Biochemist: A cysteine sits at the heart of this site on our target, a helix-turn-helix protein from Bacillota.

The target sequence is: MYCYPRLRDLREDQDMTQAEVGCLLGTTQQQYYKYEKGIQEIPAHHLIVLADYYHVTVDYLLGRDTKNL

The starting antibody Fv is: VH: EVQLVESGGGLVKPGGSLKLSCAASGFSFSDFLMSWVRQTPEKRLEWVATILRSPTKKYYPDSVKGRFTISRDNAKNSLYLQMSSLRSEDTAMYYCARGGDDDSDGGYTFYWGQGTSVTVSS VL: EIVLTQSPALMAASPGEKVTITCSVSLSVSTYTLFWYQQKSETSPKPWIYGASNLASGVPVRFSGSGSGTSYSLTISSMEAEDAATYYCQQLELFQMTFGGGTKLEIK

Predicted complex (target, then binder):
Amino acid sequence: MYCYPRLRDLREDQDMTQAEVGCLLGTTQQQYYKYEKGIQEIPAHHLIVLADYYHVTVDYLLGRDTKNL
Amino acid sequence: EVQLVESGGGLVKPGGSLKLSCAASGFSFSDFLMSWVRQTPEKRLEWVATILRSPTKKYYPDSVKGRFTISRDNAKNSLYLQMSSLRSEDTAMYYCARGGDDDSDGGYTFYWGQGTSVTVSS
Amino acid sequence: EIVLTQSPALMAASPGEKVTITCSVSLSVSTYTLFWYQQKSETSPKPWIYGASNLASGVPVRFSGSGSGTSYSLTISSMEAEDAATYYCQQLELFQMTFGGGTKLEIK
Repeated sequence: MYCYPRLRDLREDQDMTQAEVGCLLGTTQQQYYKYEKGIQEIPAHHLIVLADYYHVTVDYLLGRDTKNL
Repeated sequence: EVQLVESGGGLVKPGGSLKLSCAASGFSFSDFLMSWVRQTPEKRLEWVATILRSPTKKYYPDSVKGRFTISRDNAKNSLYLQMSSLRSEDTAMYYCARGGDDDSDGGYTFYWGQGTSVTVSS
Repeated sequence: EIVLTQSPALMAASPGEKVTITCSVSLSVSTYTLFWYQQKSETSPKPWIYGASNLASGVPVRFSGSGSGTSYSLTISSMEAEDAATYYCQQLELFQMTFGGGTKLEIK
């Protein structure tokens, strides 16, 4: 349903489990799995936490930072 | 059965050093984040350090940053806390804690060991 | 930056009484990040309630948890002698654990 292609890449680049990212966000591994697979929409406050943690922009997380706007 | 057994506590003078160990069994140690938490004589619980399954990812509160180092040896199922420049306020019972199992308990409930006592006194 | 304030710090209850312990959080948090631990004398804290309202394994059904945002509570519907303990709330955010000061519950 949703497409968040950078979530998996960033997590794997940091050598983190889905459970560890869930812990970072204050949610379950199963809930984070749903974000990563696009089964459920990720809320903005979780995007902000991930952007800050990975030192990237929210646009990068959403795959928007390569757009010519 | 999850088991966490801490050791290495003792009496040490201010400015001294200790290394705490935690032997883990009953679960796949390398799959879990691990923490140290301490309980002061006043019964306050204080977070001390967290290490992710990747041993280079470590987090500390300001109160211990620069003085304490968390580490793990996944091959030995062991967690460590190297403490240096110890102060009287570091006197506490130190607990090893495993992060929650996301398969069955719905979150990040930590499972605590029995603790090892550290006393910093002249 | 998040501060957890438990109330009361100390209380006593007779067998059969309803007990409510509160945990106030300085900023609104997700219920998933709020936990309760029970600690009896000379033992380590035990997981008691996770995600604000879910009982940990082996916890009697007379316990319940509730709350959202900045206000959370642990309730015992009918006090039993074995429930005498210290209860701590905890918040987990960004791999950092923050604890309340504890509520010591005694049996009358």

How do they meet?

Structural biologist: All structures and binding effects here are computed, not measured. Numbering runs sequentially along each chain. That cysteine, target C23, shares a helix with E20 and L24. The binder's CDR-H2 covers the preceding target loop, D15 to T17, while CDR-H3 and CDR-L1 reach the following one, G26 to T28. CDR-L3 lies against the helix. Each trial alters the best design so far, the template.

Biochemist: What comes of heavy-chain S54→G and Y59→F, in CDR-H2?

Structural biologist: Predicted binding is weaker. The serine rests against target D15, and the tyrosine hydrogen-bonds to target Y53. Both hydroxyls disappear, and the variant cannot be placed reliably. Either loss could matter.

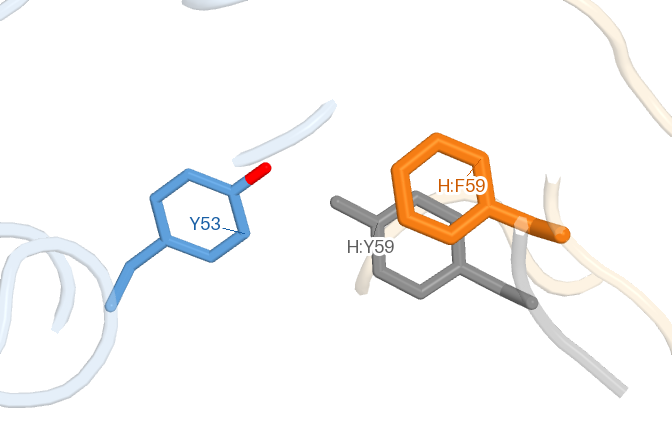
Heavy-chain Y59→F beside target Y53, with the old side chain gray, the new one orange and the target blue. Throughout, dashed lines are the polar contacts of just the one model drawn; a bond that most other predictions lack is treated as absent in the text.

Biochemist: And heavy-chain Y108→T with light-chain T33→R?

Structural biologist: That pair weakens predicted binding. The CDR-H3 tyrosine hydrogen-bonds to the target backbone at G22, C23, T27 and Q29, while the CDR-L1 threonine touches target G26. The new pose is uncertain. Threonine may lack the tyrosine's reach, or arginine may crowd the loop.

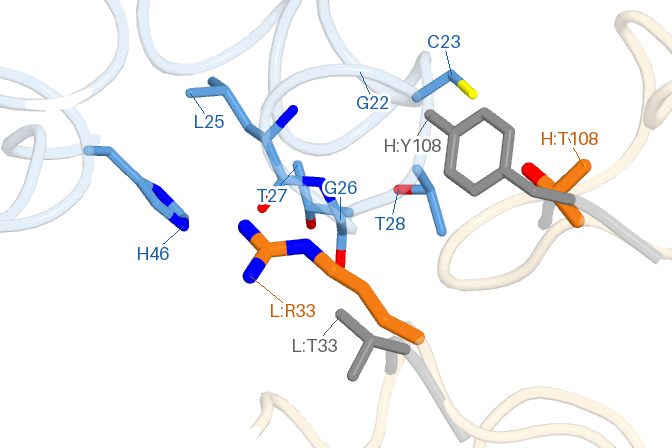
Heavy-chain Y108→T and light-chain T33→R, overlaid on the template's pose near target C23, G26 and T27.

Biochemist: How about heavy-chain Y59→V and light-chain L92→T?

Structural biologist: Binding is predicted to be weaker, with no dependable pose. Valine cannot hydrogen-bond to target Y53 as tyrosine does, and threonine offers target C23 less nonpolar surface than the CDR-L3 leucine. Both are plausible costs.

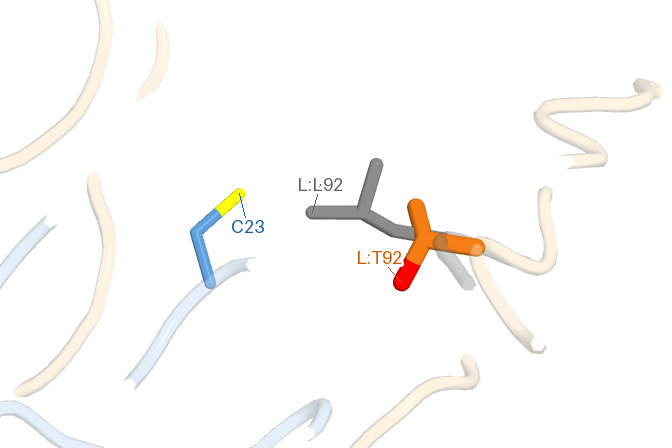
Light-chain L92→T beside target C23, superimposed on the template's pose.

Biochemist: What if heavy-chain S54→G accompanies light-chain F95→L?

Structural biologist: The prediction is weaker binding. The CDR-L3 phenylalanine nestles among target M16, E20, C23, L24 and Y53. Leucine may cover that broad patch poorly, but its placement is unresolved and the glycine could contribute.

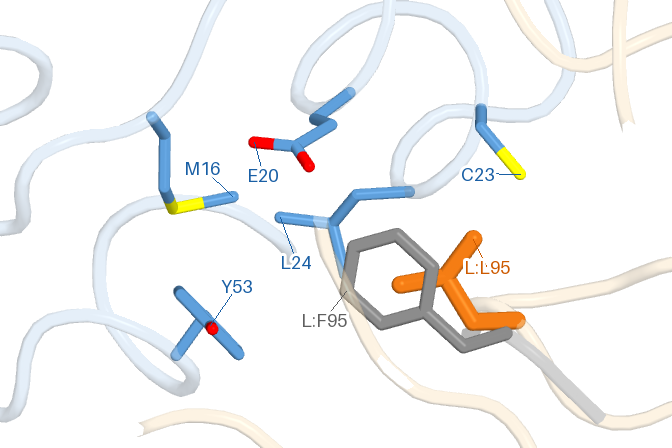
Light-chain F95→L on the template's pose, among target M16, C23, L24 and Y53.

Biochemist: What about heavy-chain G107→N and Y108→D, in CDR-H3?

Structural biologist: Predicted binding is much stronger, and this becomes the template. Heavy-chain position 107 has no stable contact before or after. Aspartate keeps only the tyrosine's contacts with target T28 and the Q29 backbone. Meanwhile, heavy-chain R53 gains packing against target D15 and M16, and heavy-chain D102 against target T17. Perhaps the altered loop lets the binder settle differently, though neither swap alone can take the credit.

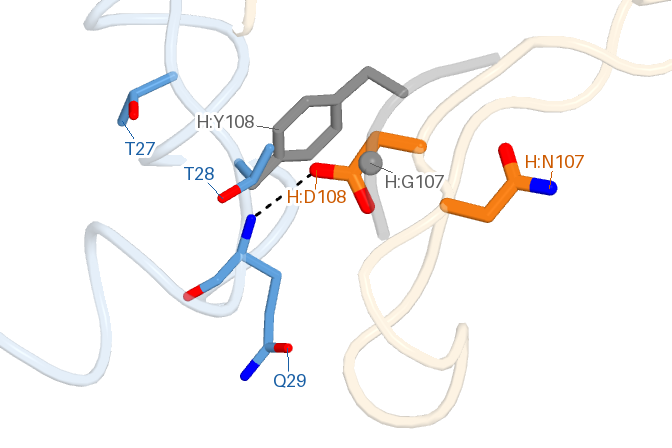
Heavy-chain G107→N and Y108→D near target T27, T28 and Q29, with the old binder overlaid on the new pose.

Biochemist: How do heavy-chain L52→I and D108→E fare with light-chain F95→H?

Structural biologist: They make predicted binding much weaker and the pose unreliable. The CDR-H2 leucine lies against target M16 and E20, and the phenylalanine now adds a backbone hydrogen bond with target C23 to its packing. Different branching, a longer acid beside target T28 or a more polar ring could each spoil the fit.

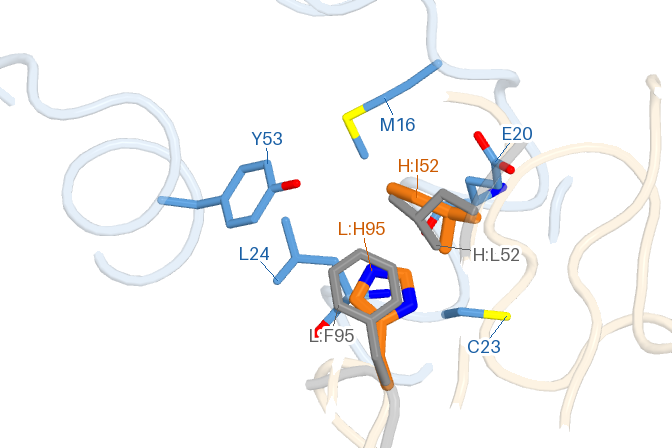
Light-chain F95→H and heavy-chain L52→I on the template's pose, near target M16, E20 and C23.

Biochemist: And heavy-chain G100→E and G106→L, plus light-chain S30→R?

Structural biologist: Much weaker binding is predicted. The original residues only graze the target, the glycines at A19, T28 and Q30, the serine at G26. No clear pose emerges. Larger side chains may not fit, or CDR-H3 may need the flexibility of those glycines.

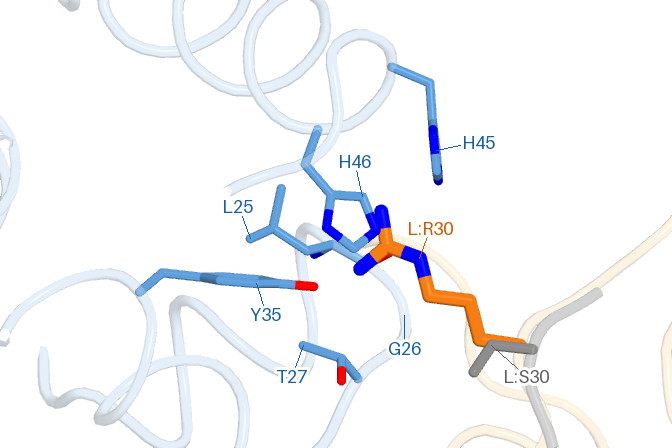
Light-chain S30→R, overlaid on the template's pose near target L25, G26 and T27.

Biochemist: What happens with heavy-chain L52→Q and light-chain F95→G?

Structural biologist: Predicted binding weakens sharply, leaving no trustworthy pose. Glutamine brings a polar amide to the position facing target M16, and glycine removes the ring covering target C23, L24 and Y53. Lost hydrophobic packing is a likely explanation.

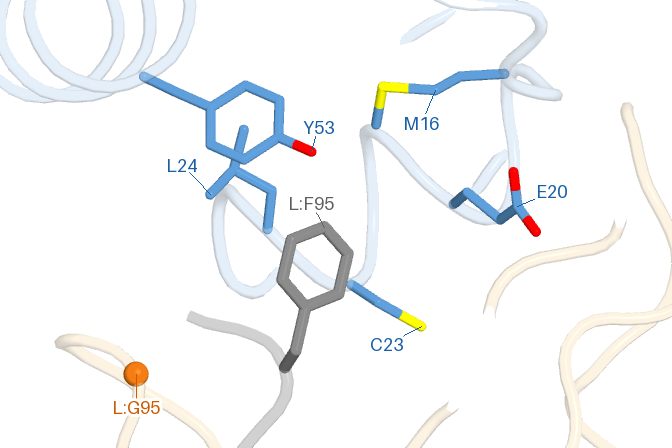
Light-chain F95→G on the template's pose, facing target C23, L24 and Y53.

Biochemist: What about CDR-H1, with heavy-chain D31→N and F32→H?

Structural biologist: Predicted binding is essentially unchanged, so the template stays. Asparagine brushes target T17 as aspartate does, while histidine gives up a faint contact with target E20. Both positions seem peripheral. Light-chain F95 also loses its backbone bond to target C23, without evident cost.

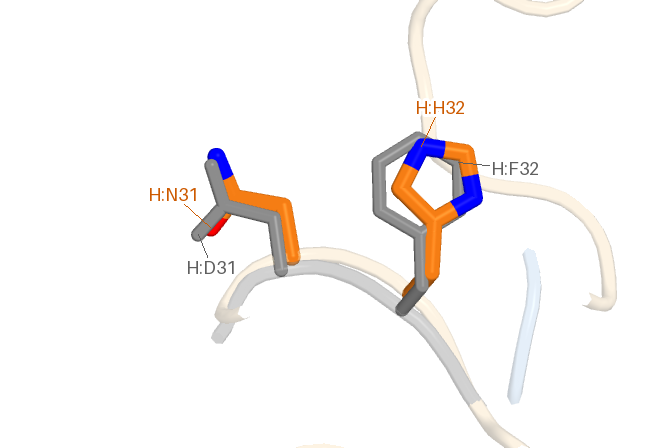
Heavy-chain D31→N and F32→H, with no target residue near enough to draw.

Biochemist: And the trial with heavy-chain L52→Y and R53→S?

Structural biologist: It gives much weaker predicted binding. The arginine lies along target D15, M16, T17 and E20, and its backbone hydrogen-bonds to that glutamate. Serine would cover less, and tyrosine may be too bulky for the leucine's place against target M16. Without a reliable pose, both remain inferences.

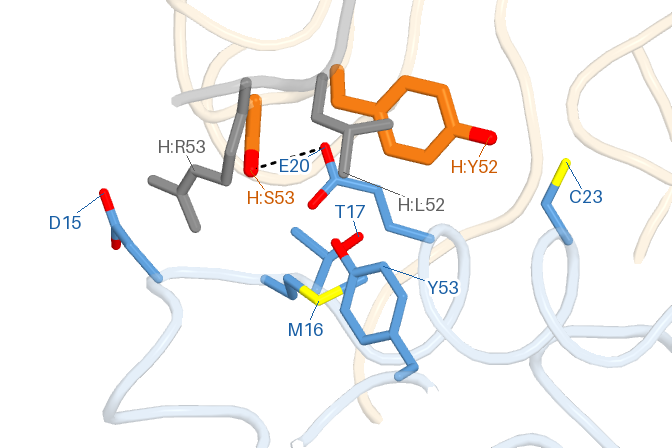
Heavy-chain L52→Y and R53→S near target D15, M16, T17 and E20.

Biochemist: What do heavy-chain Y59→F, G100→R and D108→N do together?

Structural biologist: Predicted binding is far weaker. Phenylalanine still touches target Y53 but loses the hydrogen bond. Asparagine loses the bond to the target Q29 backbone and only skims T28. Heavy-chain R53 and D102 also shed their recently gained packing. The new arginine bonds to the target T27 backbone, but such gains apparently cannot compensate.

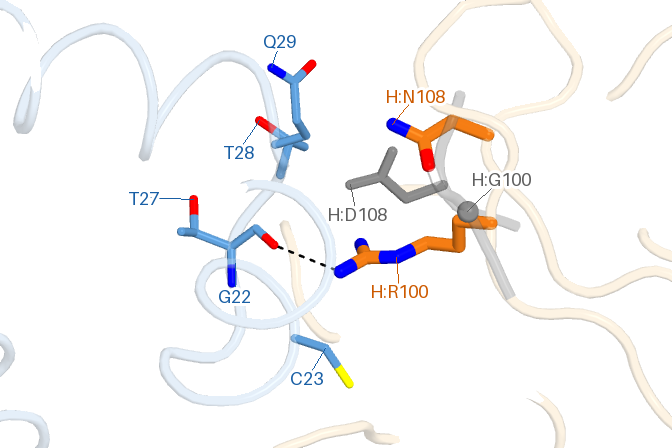
Heavy-chain D108→N and G100→R near target T27, T28 and Q29.

Biochemist: How about heavy-chain D101→F with light-chain F95→N?

Structural biologist: Binding comes out much weaker in the prediction, with no settled pose. The aspartate only brushes target A19 and Q29, where a ring might not fit. Asparagine, small and polar, probably replaces phenylalanine poorly against target C23 and L24.

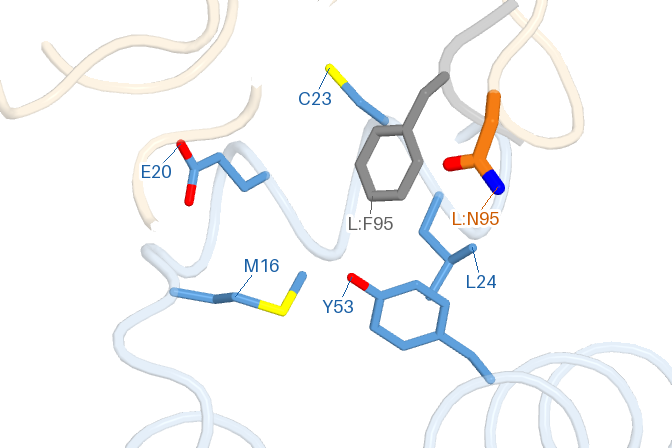
Light-chain F95→N, superimposed on the template's pose beside target C23, L24 and Y53.

Biochemist: And light-chain L92→D with F95→L?

Structural biologist: Predicted binding drops steeply. Both original side chains touch target C23, and the variant's placement is uncertain. Burying a charge beside that fairly nonpolar cysteine could be costly, as could losing the flat ring.

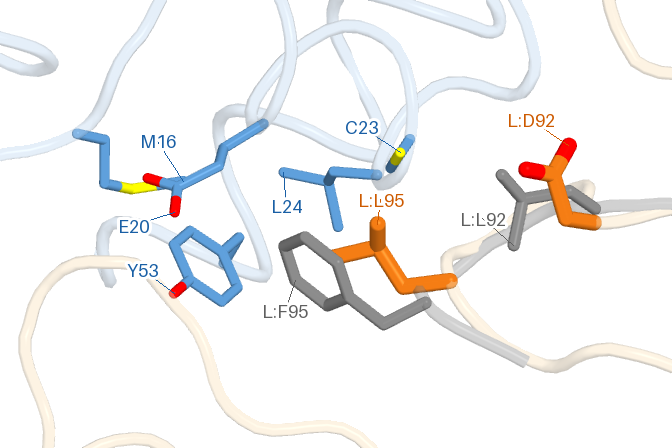
Light-chain L92→D and F95→L on the template's pose, around target C23 and L24.

Biochemist: What follows from heavy-chain D101→G and light-chain Y32→D?

Structural biologist: Predicted binding is stronger, and both swaps enter the template. Glycine grazes target A19 and Q29 as before. In CDR-L1, aspartate trades the tyrosine's hydrogen bond to target Q31 for one to T27, whose hydroxyl suits a carboxylate. Light-chain S30 and heavy-chain K57 gain bonds to the target backbone at G26 and Q14, respectively. These may outweigh the losses, which include the bond from heavy-chain Y59 to target Y53.

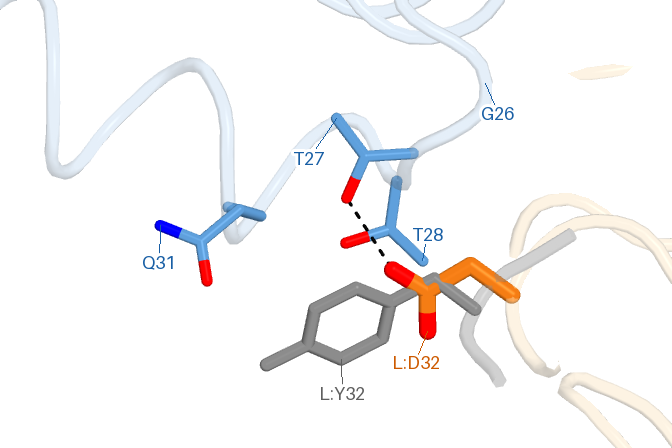
Light-chain Y32→D beside target G26, T27, T28 and Q31.

Biochemist: What about heavy-chain R53→K and light-chain T33→S?

Structural biologist: The pair makes predicted binding much weaker. Yet lysine keeps the salt bridge to target D15, and serine still touches target G26. The bonds just gained to the target's Q14 and G26 backbone vanish while others form, so the contacts do not readily explain so large a drop.

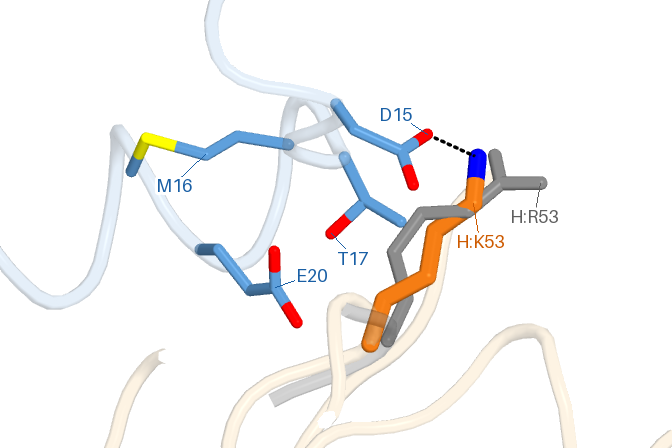
Heavy-chain R53→K beside target D15, M16, T17 and E20.

Biochemist: And heavy-chain R53→K with light-chain F95→L instead?

Structural biologist: Again, predicted binding is much weaker. In the template, arginine pairs with target D15, and phenylalanine covers target E20, C23 and L24. This time no credible pose remains. Since the previous lysine variant has one, losing the ring may be what unsettles it.

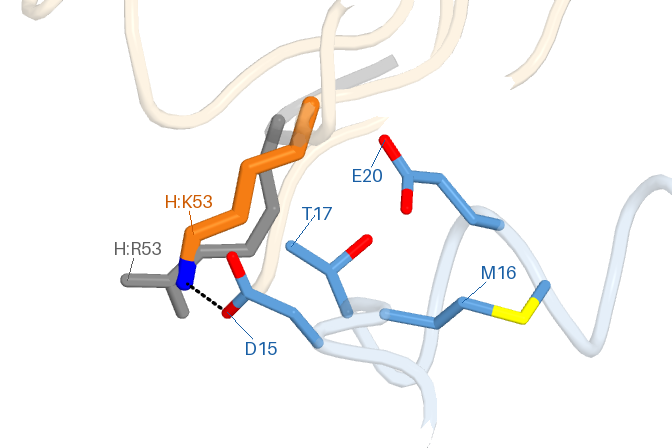
Heavy-chain R53→K with target D15 to T17 and E20.

Biochemist: How do heavy-chain K57→I, G101→K and D102→Y turn out?

Structural biologist: They give far weaker predicted binding and an uncertain pose. The original lysine hydrogen-bonds to target Q14, and the aspartate to the target backbone at Q18 and A19. Isoleucine's side chain cannot hydrogen-bond, and tyrosine probably suits that helix start less than a compact carboxylate. Replacing glycine may add crowding near target A19.

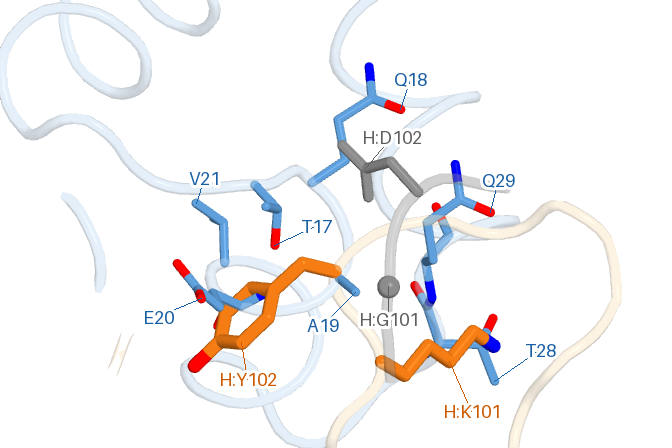
Heavy-chain G101→K and D102→Y on the template's pose, near target T17, Q18 and A19.

Biochemist: What about light-chain T33→S, L92→I and E93→Y?

Structural biologist: Predicted binding is much stronger, making this the template. Serine shifts from target G26 to T27, and isoleucine keeps the contact with target C23. Where glutamate has no stable partner, tyrosine lies against target L25 and V49. Covering those hydrophobic residues plausibly helps, though no swap is isolated. Heavy-chain L33, L52 and Y59 also regain interactions with target C23, M16 and Y53, respectively, while some other CDR-H2 packing is lost.

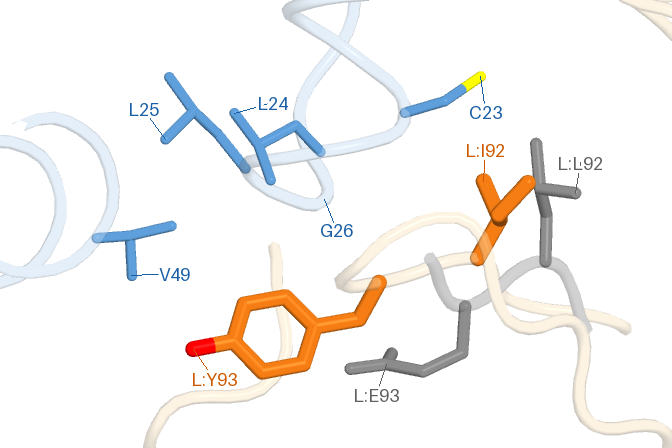
Light-chain E93→Y and L92→I near target C23, L25 and V49.

Biochemist: Which design is best overall?

Structural biologist: That one, with predicted binding far stronger than at the start and a confidently modelled interface. It carries heavy-chain D101→G, G107→N and Y108→D, and light-chain Y32→D, T33→S, L92→I and E93→Y.

Its sequence is: VH: EVQLVESGGGLVKPGGSLKLSCAASGFSFSDFLMSWVRQTPEKRLEWVATILRSPTKKYYPDSVKGRFTISRDNAKNSLYLQMSSLRSEDTAMYYCARGGGDDSDGNDTFYWGQGTSVTVSS VL: EIVLTQSPALMAASPGEKVTITCSVSLSVSTDSLFWYQQKSETSPKPWIYGASNLASGVPVRFSGSGSGTSYSLTISSMEAEDAATYYCQQIYLFQMTFGGGTKLEIK

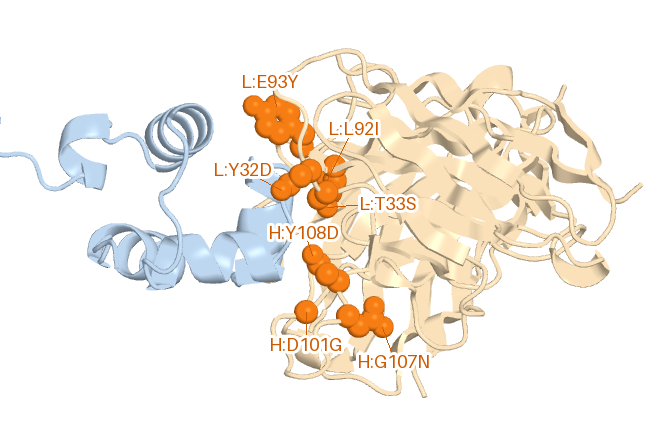
The whole final complex, with the target pale blue, the binder pale orange and side chains that differ from the start as orange spheres.

Biochemist: So what does this target want from a binder?

Structural biologist: The predictions favor a nonpolar center. Aromatic light-chain F95 covers target M16, C23, L24 and Y53, and light-chain Y93 reaches target L25 and V49. Aliphatic light-chain I92 and heavy-chain L33 meet the cysteine, heavy-chain L52 meets the methionine, and light-chain L94 pairs backbone to backbone with target C23 and L24.

Around that center, they favor polar partners: heavy-chain R53 for target D15, heavy-chain K57 for target Q14, heavy-chain Y59 for target Y53, and heavy-chain D102 for the target's Q18 and A19 backbone. Small polar residues at light-chain positions 31 to 33 suit target G26 and T27.

Because the swaps come in groups, single-position lessons stay tentative. Still, the predictions argue against replacing light-chain F95 or heavy-chain L52, R53 and Y59, making light-chain position 92 polar, or putting large side chains at heavy-chain positions 100 and 101.